# Substitutions in a minibinder against LPP20 lipoprotein

The target is LPP20 lipoprotein from Alphaproteobacteria.

Target sequence: MKKIVITMLIVSKLVLTSCQSTKDAINTTLPENYEADEEKIVEQRKKEMQTSVEEIPEWFTDQDANGNTMTSVGTATSSDLQMSIDKALLTAKRELASKVEESISSKTKQFLKDVGIDENSDNYDETTITSISRIDNVELIGFKVSNRKIINLGTKYRSYIKLAYPIGSANKILVDKINKEEQLKLRLESSEAFKALEEEIKNAQDN

Starting binder: MSAKFRQLLRIIQSESSTPKALKIDLKVLLEFVEDQQDQQDDDDDDDQDELEEFKEMLRQMLRRLQQ

Every structure and outcome here comes from computation, so calling a mutant better or worse reflects its predicted interface and no measured affinity.

## A3->V

A3, in the binder's first helix, rests against target T61. What happens when it becomes valine?

Prediction: The mutant underperforms the starting design in silico and cannot be placed reliably on the target. Alanine may suit this helical position better than a branched side chain.

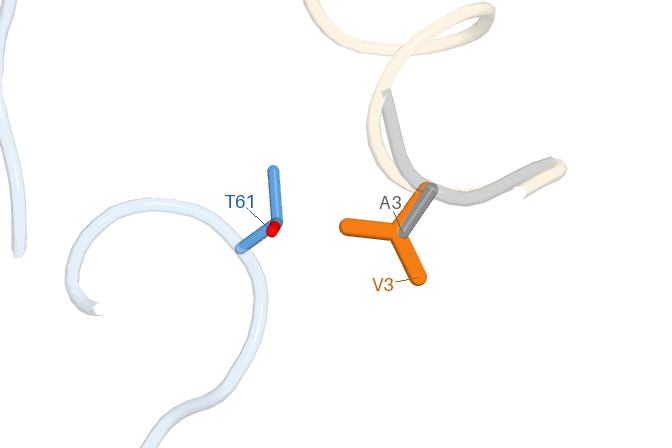
A3->V overlaid on the earlier pose near target T61, with the old side chain gray, the new one orange and target residues blue. These views use one predicted model apiece and draw its polar contacts as dashes; only those that persist from model to model count as bonds in the text.

## D25->I

In the binder's second helix, D25 packs against target R45 and forms a salt bridge with it. How does isoleucine fare?

Prediction: The modelled interface deteriorates sharply, leaving no dependable pose. Isoleucine cannot pair with arginine's positive charge, which probably explains the loss.

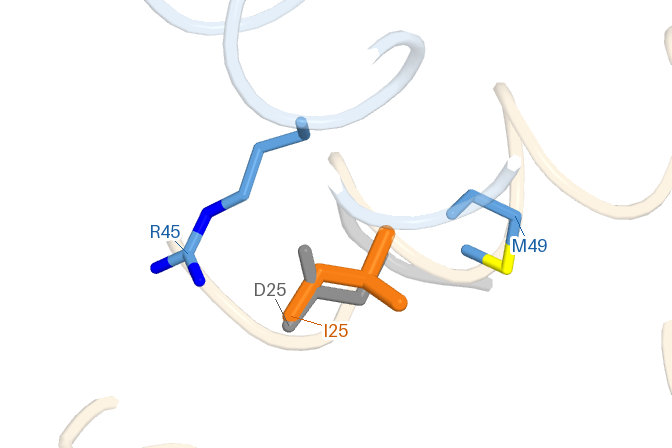
D25->I overlaid on the earlier pose, beside target R45 and M49.

## F32->Y

F32, further along the second helix, lies against target Q50 and V53. Does adding a hydroxyl matter?

Prediction: The effect is neutral, so phenylalanine stays. Tyrosine keeps those contacts and adds target M49, while binder K20 loses its salt bridge to target E38.

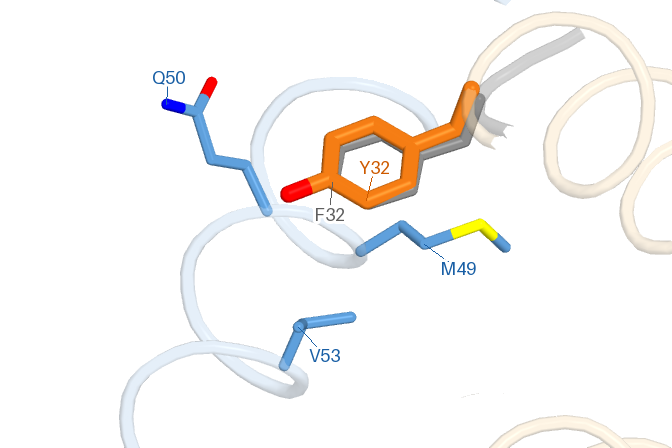
F32->Y with target M49, Q50 and V53.

## L8->Y

L8 in the first helix contacts target S52, V53 and I56. What does a tyrosine do here?

Prediction: This mutant outperforms the start in silico and becomes the incumbent, the best design so far. The binder shifts, and Y8 sits against target M49, S52 and V53. Binder F5 now reaches V53 and binder Q7 reaches I56, although the K20 salt bridge disappears. The broad ring may seat the helix better on this largely nonpolar patch.

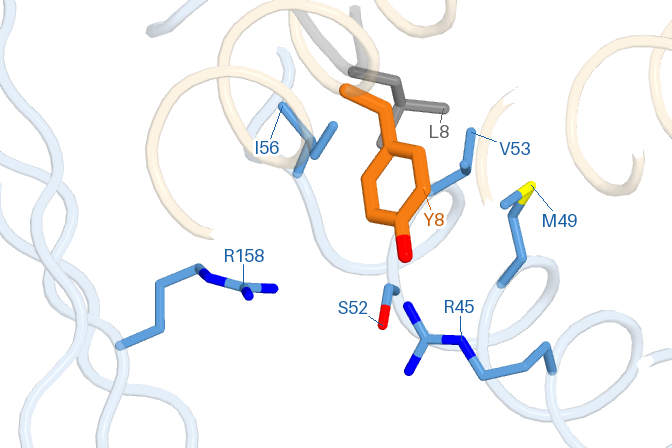
L8->Y among target R45, M49, S52, V53, I56 and R158.

## D25->E

Binder D25 pairs with target R45. What if the acidic side chain is longer?

Prediction: The mutant is level with the incumbent, and aspartate stays. Glutamate keeps the salt bridge in a shifted pose, with binder K4 now touching target V53. Given the isoleucine result, charge seems to matter more than length.

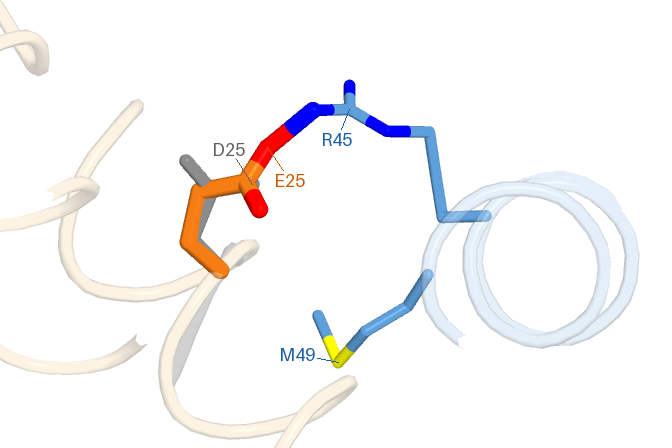
D25->E near target R45 and M49, with the old binder overlaid on the new pose.

## E15->L

E15 in the first helix makes a hydrogen bond to target T77 and a salt bridge to target R158. How does leucine compare?

Prediction: The predicted effect is strongly negative, and no reliable pose emerges. Leucine can form neither interaction, suggesting that this polar anchor on the target's strands helps position the binder.

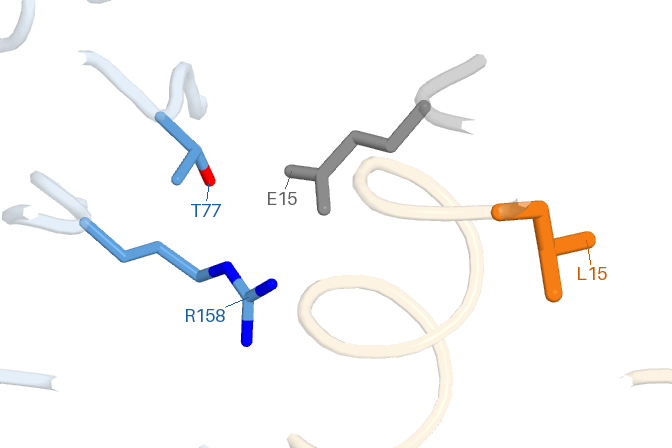
E15->L overlaid on the earlier pose, beside target T77 and R158.

## A3->Y

Binder A3 still touches target T61. What comes of placing tyrosine there?

Prediction: It underperforms the incumbent in silico. Y3 packs against target F60 and T61 and hydrogen bonds to their backbone, but binder Q7 loses target I56. The added contacts do not explain the decline. Since valine also loses, a small residue may fit best.

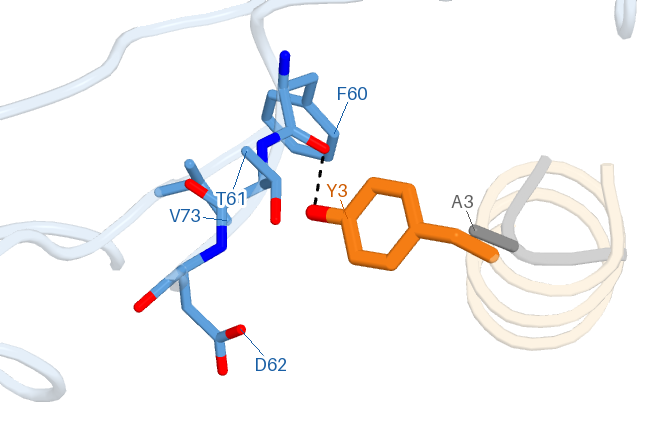
A3->Y with target F60, T61, D62 and V73.

## Q7->I

Q7, in the first helix, leans on target I56 and F60. What is the effect of isoleucine?

Prediction: The modelled interface holds steady, and glutamine is retained. Isoleucine keeps both nonpolar partners and adds target T61, so the glutamine amide appears dispensable.

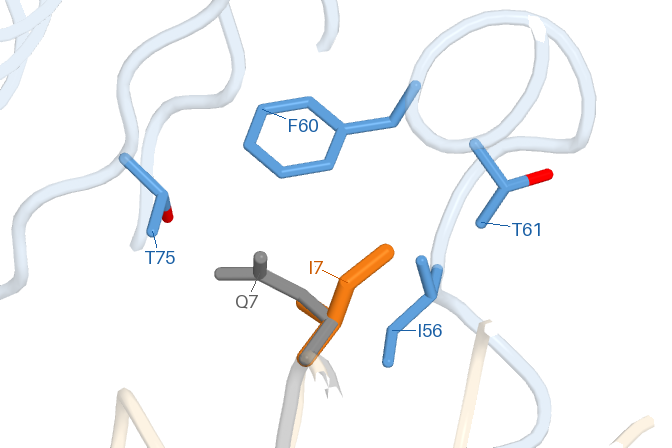
Q7->I with target I56, F60, T61 and T75.

## I24->Y

I24 in the second helix only grazes target I41, V42 and R45. What follows from a change to tyrosine?

Prediction: The modelled interface improves greatly, making this the new incumbent. Y24 itself still just brushes the same residues, so its own contacts do not explain the gain. Elsewhere, binder Y8 gains a hydrogen bond to target R45, D25 meets target M49 and K4 meets target V53, while F32 loses V53. The benefit may come from how the whole binder settles.

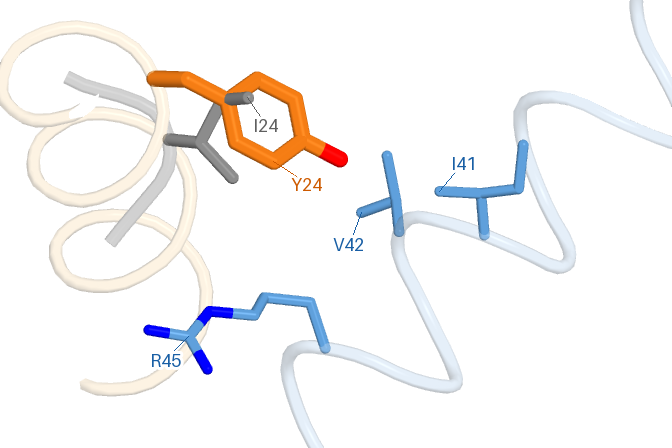
I24->Y with target I41, V42 and R45.

## L29->I

L29 in the second helix sits against target M49. How does its isomer behave?

Prediction: The mutant underperforms badly in silico, with no trustworthy pose. Isoleucine is similarly hydrophobic but branches closer to the backbone, which could disturb the helix or its fit against methionine.

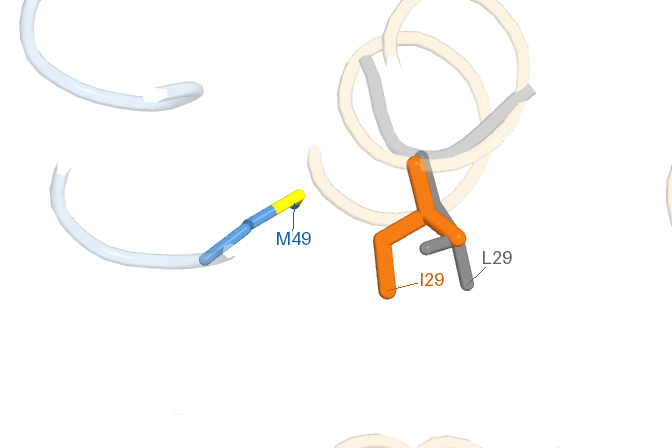
L29->I overlaid on the earlier pose, beside target M49.

## Y24->W

Binder Y24 makes light contact with target I41, V42 and R45. What does a larger ring do?

Prediction: There is little difference, so tyrosine remains. Tryptophan packs more fully against these residues without a payoff. Either aromatic seems adequate, and the tyrosine hydroxyl is probably not essential.

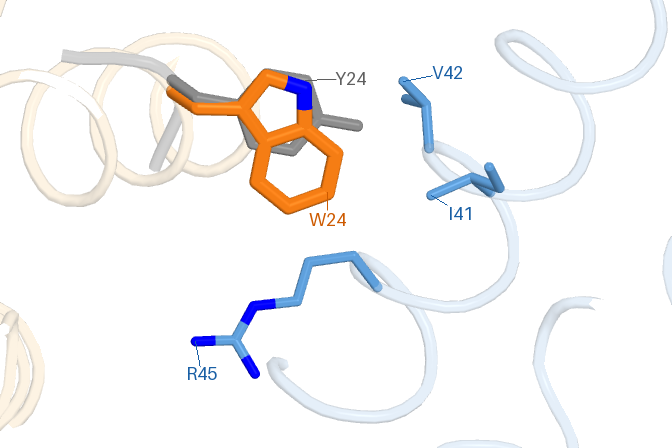
Y24->W with target I41, V42 and R45.

## Y8->D

Binder Y8 hydrogen bonds to target R45 and lies across target M49, S52 and V53. What happens with aspartate?

Prediction: The modelled interface deteriorates severely, and the binder's placement becomes uncertain. Despite the nearby arginine, a short, charged side chain is probably a poor match for the surface that leucine and tyrosine cover.

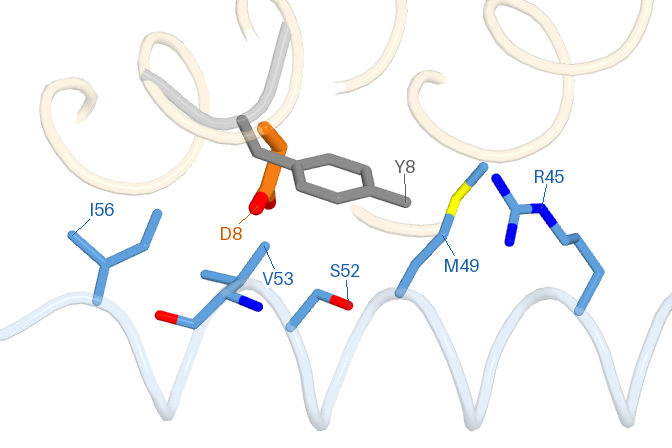
Y8->D overlaid on the earlier pose, among target R45, M49, S52, V53 and I56.

## F32->L

Binder F32 now contacts target M49 and Q50. How does leucine perform in its place?

Prediction: The predicted effect is positive, and this mutant takes over as incumbent. L32 keeps both contacts and adds target K46. The gain comes even though binder Y8 loses its hydrogen bond to target R45 and binder E31 stops packing against K46. A smaller hydrophobic side chain may nestle against the target helix more easily than a ring.

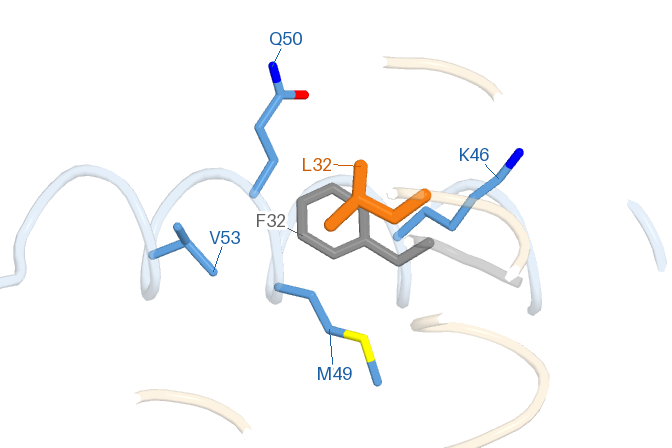
F32->L with target K46, M49, Q50 and V53.

## F5->Y

F5 in the first helix touches target V53. Does tyrosine change anything?

Prediction: The result is essentially a tie, and F5 is kept. Y5 makes the same contact, and its hydroxyl finds no partner on the target.

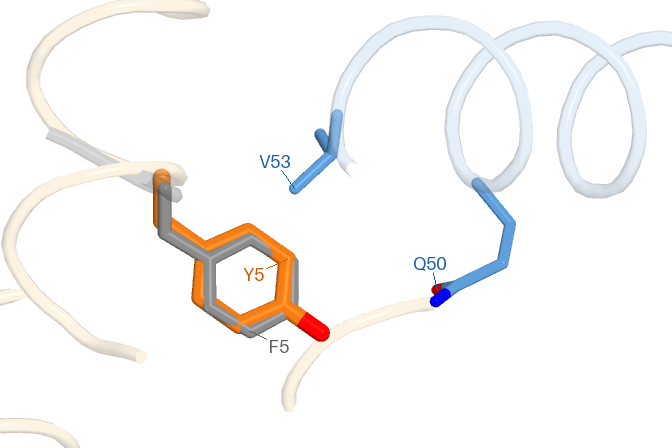
F5->Y with target Q50 and V53.

## S14->R

S14 in the first helix has no consistent contact with the target. What does arginine do there?

Prediction: The mutant matches the incumbent in silico and is not carried forward. R14 hydrogen bonds to the backbone of target T75, and the pose shifts. The cost of restraining a flexible side chain may offset the new bond.

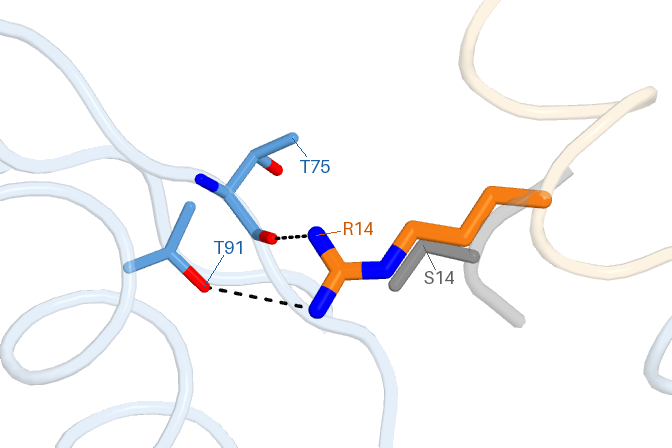
S14->R with target T75 and T91.

## Q7->V

Binder Q7 rests on target I56 and F60. How does the shorter valine fare?

Prediction: The modelled interface is about as good as before, so Q7 stays. Valine preserves both contacts, and binder I11 picks up target T75. Like isoleucine, it suggests that modest packing suffices here.

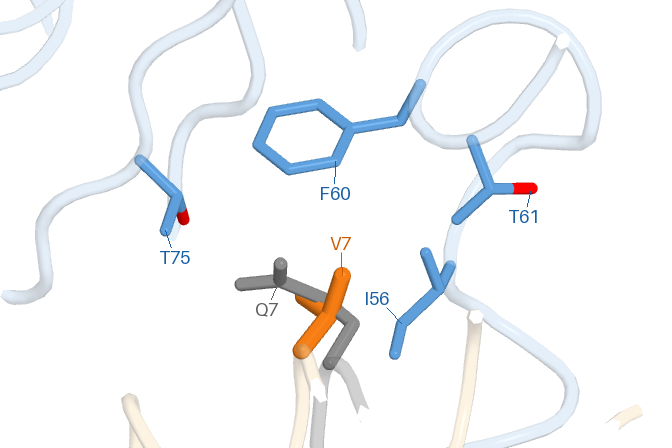
Q7->V with target I56, F60, T61 and T75.

## L32->R

Binder L32 fits against target K46, M49 and Q50. What is the result of introducing arginine?

Prediction: The predicted effect is heavily negative. R32 only skims target M49, Q50 and E54. Binder D25 loses M49, though Y8 gains target I56. Arginine likely sacrifices nonpolar packing, and its charge may be unwelcome near K46.

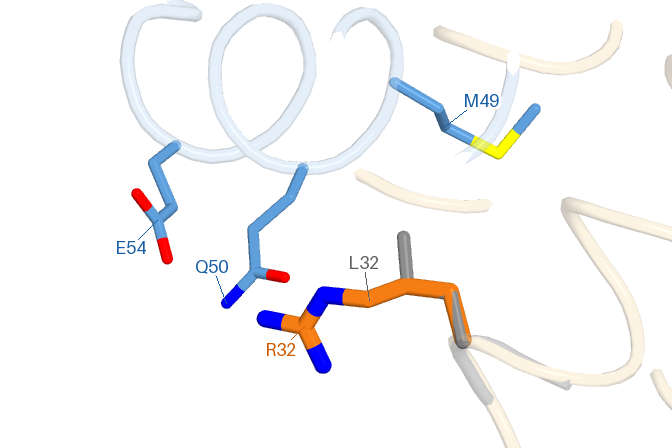
L32->R near target M49, Q50 and E54, with the old binder overlaid on the new pose.

## D35->S

D35 in the second helix forms a salt bridge with target K46. What happens when serine replaces it?

Prediction: The net effect is negligible, and the incumbent stands. Serine scarcely reaches K46, and binder E31 also loses its salt bridge to that lysine. These charge pairs apparently contribute little.

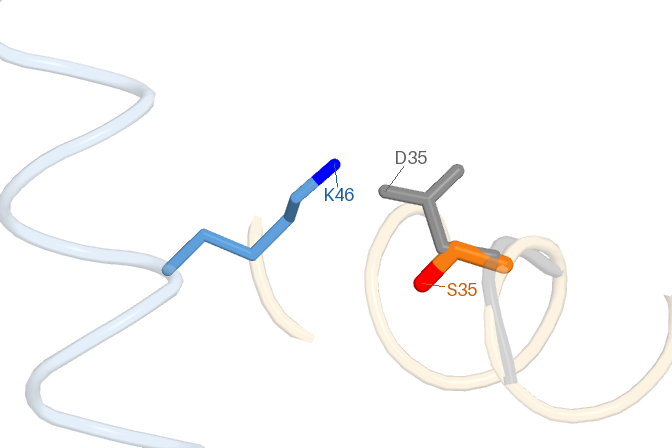
D35->S with target K46.

## The resulting design

The best design overall carries L8->Y + I24->Y + F32->L. It far outperforms the start in silico, and its interface is predicted with confidence.

Final binder: MSAKFRQYLRIIQSESSTPKALKYDLKVLLELVEDQQDQQDDDDDDDQDELEEFKEMLRQMLRRLQQ

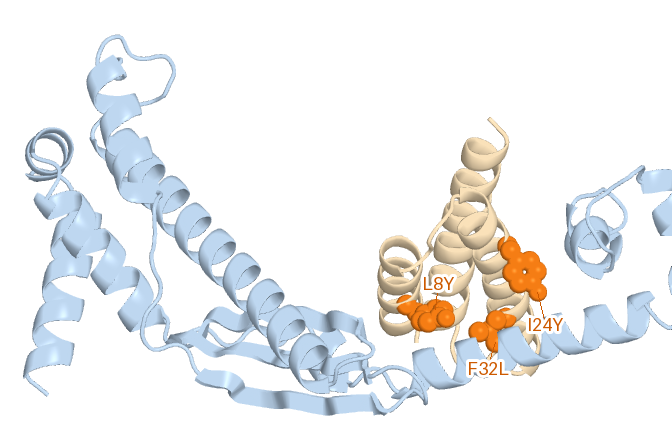
The final complex, with the target pale blue, the binder pale orange and side chains that differ from the start shown as orange spheres.

## What does this target want from a binder?

The predictions favor hydrophobic coverage of the target helix around M49 and V53. That means tyrosine at binder position 8 and leucine at 29 and 32, alongside V28, which was never varied. They also favor an aromatic residue at binder position 24, near target V42, though its benefit may be indirect.

Acidic anchors appear to complete the interface: binder E15 against target T77 and R158, and aspartate or glutamate at binder position 25 against target R45. Binder positions 5, 7, 14 and 35 tolerate the substitutions tried.

The modelled results argue against making either anchor hydrophobic, placing a charge at binder position 8 or 32, swapping L29 for isoleucine, or enlarging A3. An extra contact alone is no assurance of better predicted binding.